Client: What are the two sequences?

Consultant: The target is a bacterial N-acetyltransferase domain-containing protein: MSFIIRPFNIDTDIPDTTVLTIELGYPTTEAQITQRMKAIQEAPDYHTFVAVADHKVIGYIGINKQLAWELDDTYFKIQALVVKQEYRKEGVGAALIQHTEAFAIAQGATYLLVNSGNRAERTAAHRFYQNQGFEPKSTGFKKML

The starting minibinder is: SARENLTELTKTFTPEEARRLAKVLKERVKKGPTKTAIMQYEVALKEYKKILIAAGLSTKGAQ

Modelled complex:
């Protein structure tokens, strides 16, 4: 199958991105997605790429640049990666990651980071990331405020 | 295609960004000259040379 990867376009991509975000497990509306994407667009270290087939957005990746206190290295964190369910065996996720790799290298970053949960429903996501060259590292901690 | 997607991305790079990508991909080809690694390096190098020419810079060291 044929698809292209390009930057997110707020003028055209909101409806499909909303559907994809719901498929990721986050109930939301187009109005909510629009407000989030406006804020992301204004943040210079945040980037969103989409995979497009047949004039539809079939996947997206959201990333942001990270600085470190302990090293001069910079890296990118993958904050969201979603591929429309009927397109998941077509290499779209891998292509979005490869696109991100090239972009991050060009920006001078030295690695990518993603947190992918430890539940059984996330086993396929763990295998996917390991197949893309990611190594398991540590569990994150969340404290509600 | 993978080639086309990489081409379109790299067209947007500054000379320094394009240089960084080409350098890393050259090293990847040296470590493992797979078909994919070679294609990626070829695209990155070609676009880097185009960016240098458009900026009025020498392509002599681009390899």
């Amino acid at each position: 199958m044929s698809f292209i990867i390009r930057p997110f376009n707020i003028d055209t991509d909101i409806p499909d991105t909303t559907v994809l975000t719901i498929e990721l497990g986050y109930p939301t509306t187009e109005a909510q997605i629009t407000q989030r994407m406006k804020a992301i667009q204004e943040a210079p270290d945040y980037h969103t790429f989409v995979a497009v087939a047949d004039h539809k957005v079939i996947g997206y990746i959201g990333i942001n640049k990270q600085l470190a206190w302990e090293l001069d290295d910079t890296y990118f964190k993958i904050q969201a990666l979603v591929v429309k369910q009927e397109y998941r065996k077509e290499g779209v996720g891998a292509a979005l990651i490869q696109h991100t790799e090239a972009f991050a290298i060009a920006q001078g970053a030295t690695y990518l980071l993603v947190n992918s949960g430890n539940r059984a429903e996330r086993t396929a996501a763990h295998r996917f990331y390991q197949n893309q060259g990611f190594e398991p590292k540590s569990t994150g901690f969340k404290k509600m405020l | 295609s993978a080639r086309e997607n990489l081409t379109e991305l790299t067209k947007t790079f500054t000379p320094e960004e394009a240089r960084r990508l080409a350098k890393v991909l050259k090293e990847r080809v040296k470590k493992g000259p797979t078909k994919t690694a070679i294609m990626q390096y070829e695209v990155a190098l070609k676009e880097y040379k185009k960016i240098l020419i458009a900026a009025g810079l020498s392509t002599k060291g681009a390899q």

Client: Where does it sit?

Consultant: Binder helices 1 and 2 lie against the target helix spanning Q98 to Q107, also reaching loop residues F3 and G108 and strand residues I4 and I5. All structures and binding effects here, however believable, are computed rather than measured.

Client: What about L6M+R20Y? Binder L6 grazes target A102, while R20 touches A106 and G108 and hydrogen-bonds to the A106 backbone.

Consultant: It comes out far behind the start in the prediction, with no reliable pose. Tyrosine may not reproduce arginine's flexible reach to the helix end.

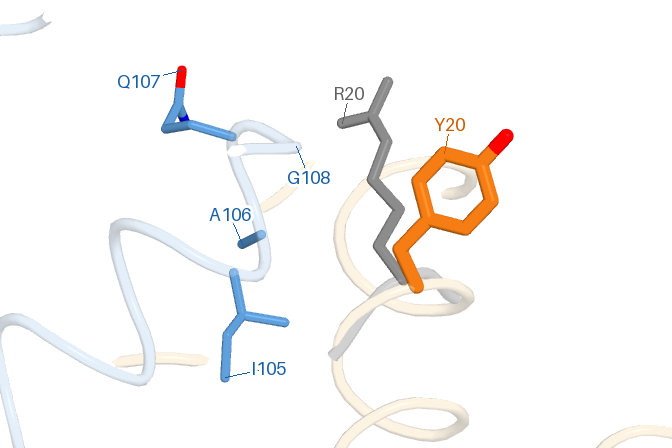
R20Y near target A106 and G108, overlaid on the earlier pose, with the old side chain gray, the new orange and target residues blue. Each close-up shows one of several predicted models, with close polar atoms joined by dashes; only those that persist from model to model count as bonds in the text.

Client: L21P+R28F? In helix 2, L21 rests on target A102 and I105, and R28 forms a salt bridge with target E101.

Consultant: This variant badly underperforms in silico and finds no convincing placement. Proline probably disrupts the helix, and phenylalanine cannot pair with an acid.

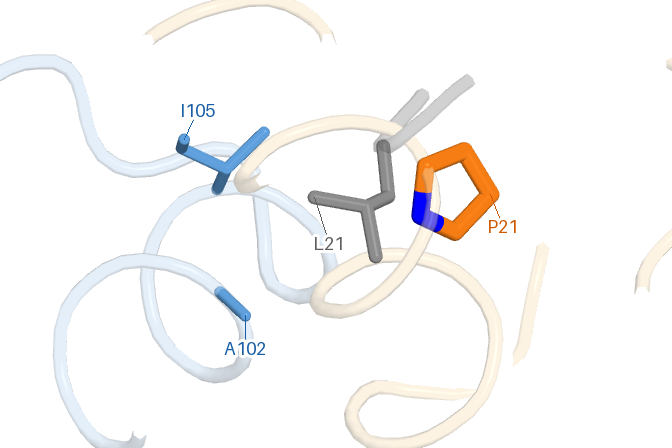
L21P near target A102 and I105, overlaid on the earlier pose.

Client: N5K+E17N? Binder N5 touches target I4 and I5, hydrogen-bonding to the I5 backbone; E17 touches A106 and hydrogen-bonds to Q107.

Consultant: It is a much poorer predicted binder, its position uncertain. Lysine may be too long beside the strand, though either mutation could be responsible.

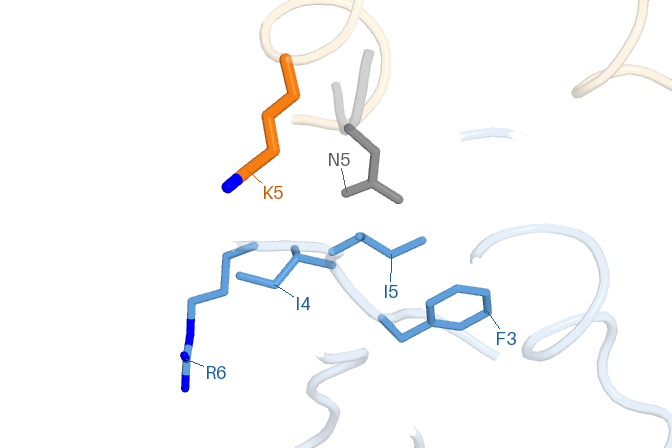
N5K beside target I4 and I5.

Client: N5S+E17Q+Q63N changes those same two positions, plus the binder's last residue, which has no lasting contact. How does it fare?

Consultant: It falls far behind in the prediction. No dependable pose emerges, so contacts cannot explain why.

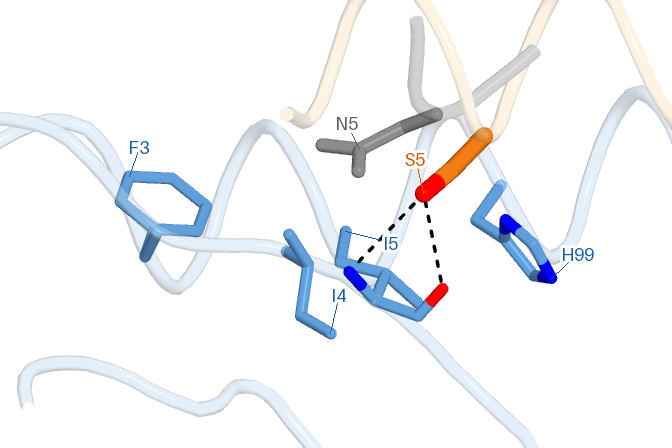
N5S near target I4, I5 and H99.

Client: And N5S+E17Q+E27A? Binder E27, in helix 2, makes no consistent contact either.

Consultant: It also underperforms heavily in silico, without a settled pose. The shared pair is a suspect, but neither mutation is tested alone.

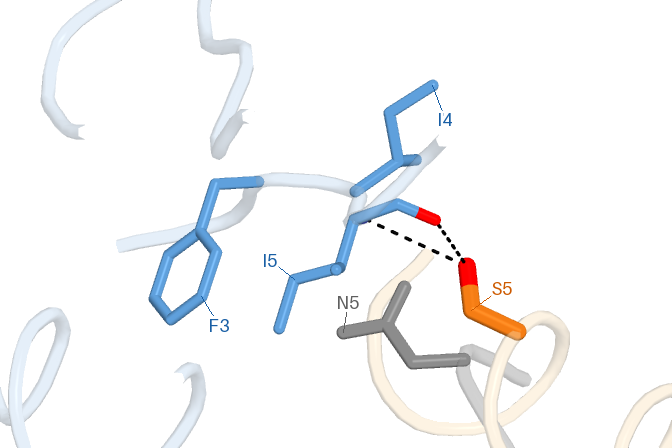
N5S beside target F3, I4 and I5.

Client: S1A+N5Q+F13E? Binder S1 brushes target F3, N5 meets the strand, and F13, in a loop, rests on A106.

Consultant: The result is a far poorer predicted binder with no trustworthy placement. Putting a charge against A106's methyl group is one plausible cost.

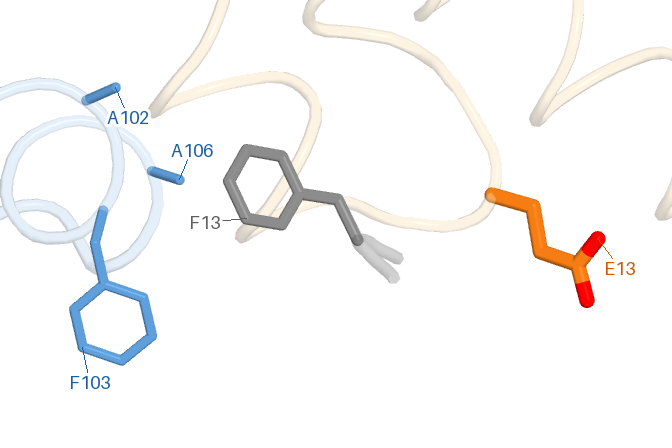
F13E near target A106, overlaid on the earlier pose.

Client: N5D+L9E+L21E? Besides N5 at the strand, this changes L9, against target H99, A102 and F103, and L21, against A102 and I105.

Consultant: In the prediction it comes out far behind, with no clear pose. Burying acids on that largely nonpolar surface is probably expensive.

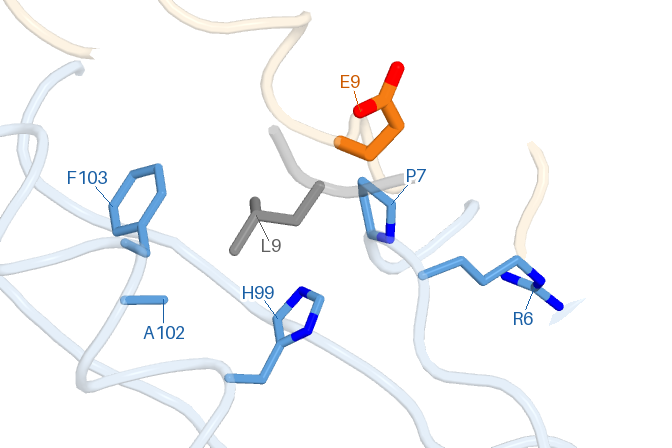
L9E near target H99, A102 and F103, overlaid on the earlier pose.

Client: E17K+R20M+L21I? These helix 2 residues all contact the stretch from target A102 to G108.

Consultant: It underperforms severely in silico and lacks a credible pose. Methionine cannot supply R20's hydrogen bond, and the charge reversal or isoleucine's branching may also matter.

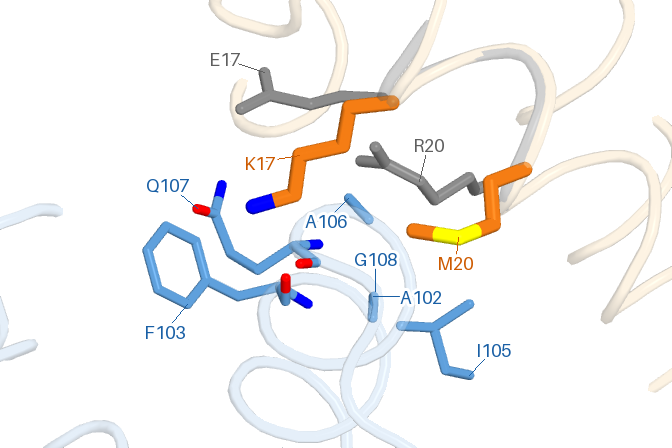
E17K and R20M near target A106, Q107 and G108, overlaid on the earlier pose.

Client: E17W+R20N? Both original residues touch target A106 and make hydrogen bonds at the helix end.

Consultant: This is a much poorer predicted binder, again without a firm placement. Tryptophan may crowd the site, while asparagine has less reach than arginine.

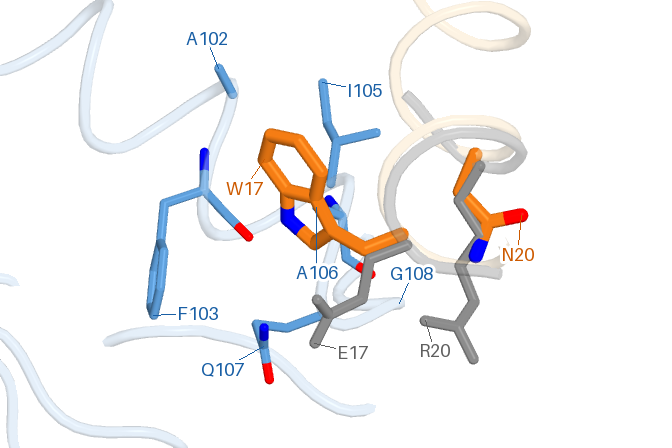
E17W and R20N near target A106, Q107 and G108, overlaid on the earlier pose.

Client: N5S+A22V+A54K? N5 is the strand contact; binder A22 and A54, in helices 2 and 3, have no regular target contact.

Consultant: It comes out ahead in the prediction and becomes the best design so far. S5 keeps the packing and backbone hydrogen bond with target I5, though not the I4 contact, and binder S1 gains a backbone-to-backbone hydrogen bond with F3. Serine may let the chain settle closer, but N5S also appears in losing variants. V22 and K54 stay off the interface and could contribute through the fold.

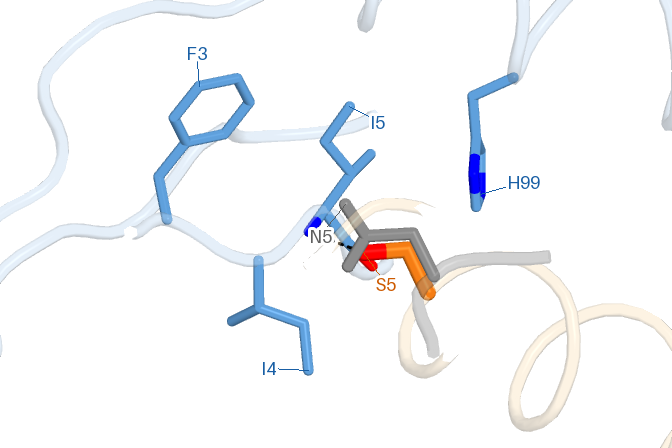
N5S near target F3, I4 and I5.

Client: Building on that, L6F+E17N? L6 only skims target A102, and E17 contacts A106 and Q107.

Consultant: Against the best design so far, it underperforms greatly in silico. F6 packs against H99 and A102, and N17 touches A106 and hydrogen-bonds to its backbone, but the binder shifts. Binder T10 reaches A102, which L9 leaves while gaining target P7 and F49. S1's bond to F3 and S5's packing on I5 disappear. The bulky ring may displace helix 1.

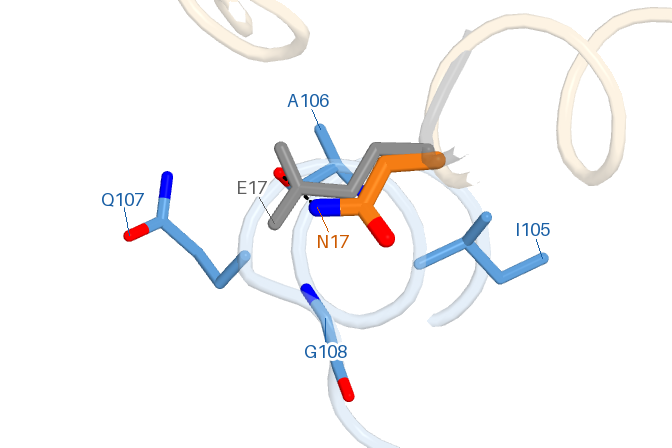
E17N near target A106 and Q107, with the old binder overlaid on the new pose.

Client: S1L+R20N? S1 now has its backbone bond to target F3, and R20 spans A106 and G108.

Consultant: That makes a far poorer predicted binder. L1 leaves F3 to touch Q98 and H99, its backbone hydrogen-bonding to Q98, and S5 stops packing on I5. N20 keeps both interactions with A106 but loses G108. Loosening both ends of the site probably outweighs the new contacts.

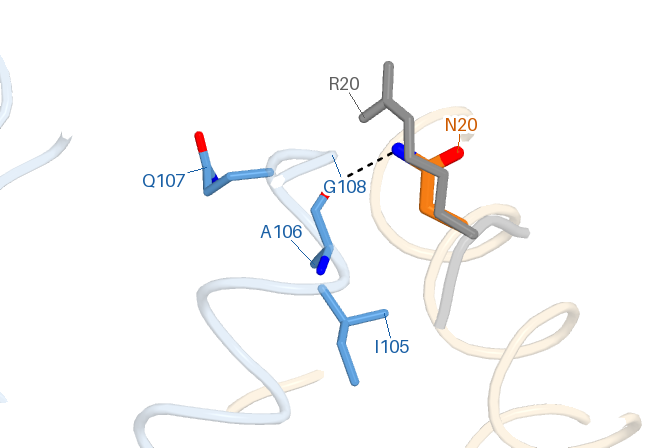
R20N near target A106 and G108.

Client: E4Q+L9F+L21M? Binder E4 hardly reaches target I4, while the leucines cover A102 and its neighbors.

Consultant: It comes out well behind in the prediction, a large drop, with no reliable pose. Both leucine replacements are nonpolar, so shape may matter too.

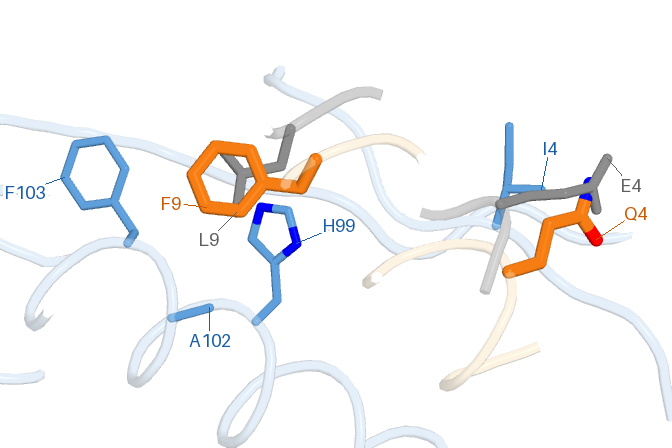
L9F and E4Q near target I4, H99, A102 and F103.

Client: T10A+E17Q? T10, in helix 1, has no stable contact; E17 touches target A106 and hydrogen-bonds to Q107.

Consultant: It outperforms the best design so far in silico and takes its place. A10 stays clear of the target, and Q17 keeps the A106 packing without the Q107 bond. Alanine may steady the helix, but the contacts don't explain the gain. N5S and E17Q now coexist, so their earlier showing together seems to depend on the accompanying residues.

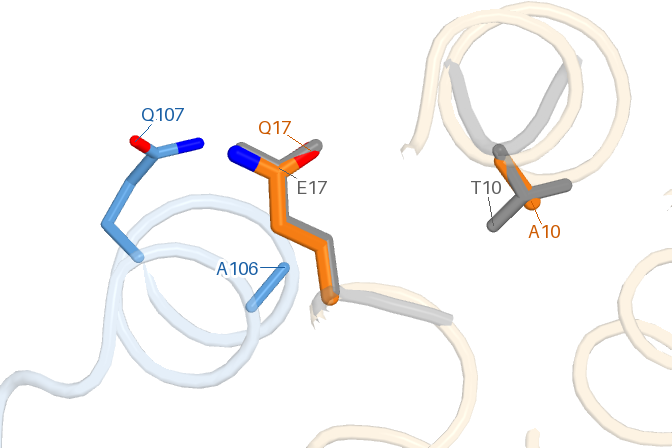
E17Q and T10A, with target A106 and Q107.

Client: From there, L21P+V24T+R28M? L21 touches target A102 and I105, V24 touches I105, and R28 pairs with E101.

Consultant: It is a much poorer predicted binder with no convincing placement. Likely costs are a distorted helix, a hydroxyl against I105 and the missing salt bridge.

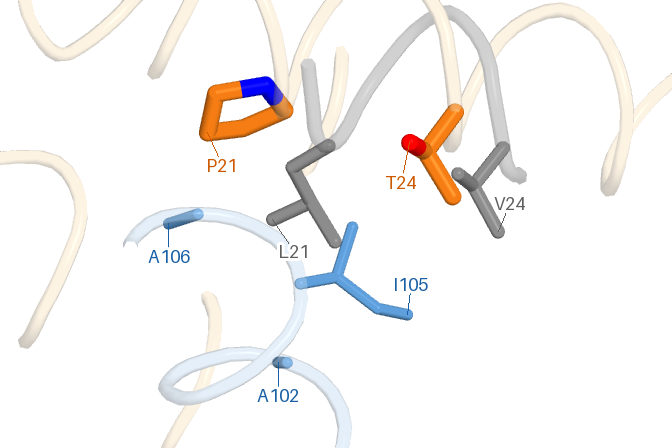
L21P and V24T near target A102 and I105, overlaid on the earlier pose.

Client: L9I+R28Q? L9 sits against target H99, A102 and F103, and R28 is E101's partner.

Consultant: The prediction puts it far behind, with the pose unresolved. Isoleucine branches closer to the backbone and glutamine has no charge; either could hurt.

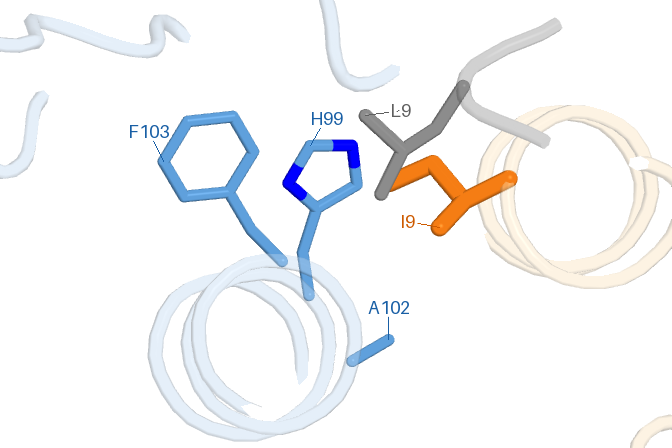
L9I near target H99, A102 and F103.

Client: Which design is best overall?

Consultant: The one carrying N5S+T10A+E17Q+A22V+A54K, a far better predicted binder than the start, with a confidently modelled interface: SARESLTELAKTFTPEQARRLVKVLKERVKKGPTKTAIMQYEVALKEYKKILIKAGLSTKGAQ

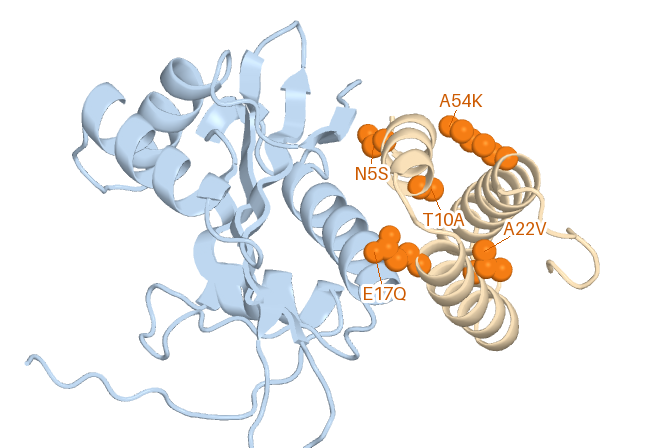
The final complex, target pale blue and binder pale orange, with side chains that differ from the start as orange spheres.

Client: So what does this target want?

Consultant: The predictions favor a nonpolar core, with binder L9, F13, L21 and V24 covering target H99, A102, F103, I105 and A106. Around it, they favor long, positive side chains: R20 at the A106 backbone and G108, and R28 opposite E101. Small, polar S5 suits the I5 backbone, with S1's backbone meeting F3. Glutamine can serve at binder position 17, where the Q107 bond appears dispensable.

They disfavor variants with charges or reshaped leucines in the core, proline in helix 2, replaced arginines, or extra bulk at binder positions 1 and 6. Every variant combines mutations, so these individual preferences remain inferences.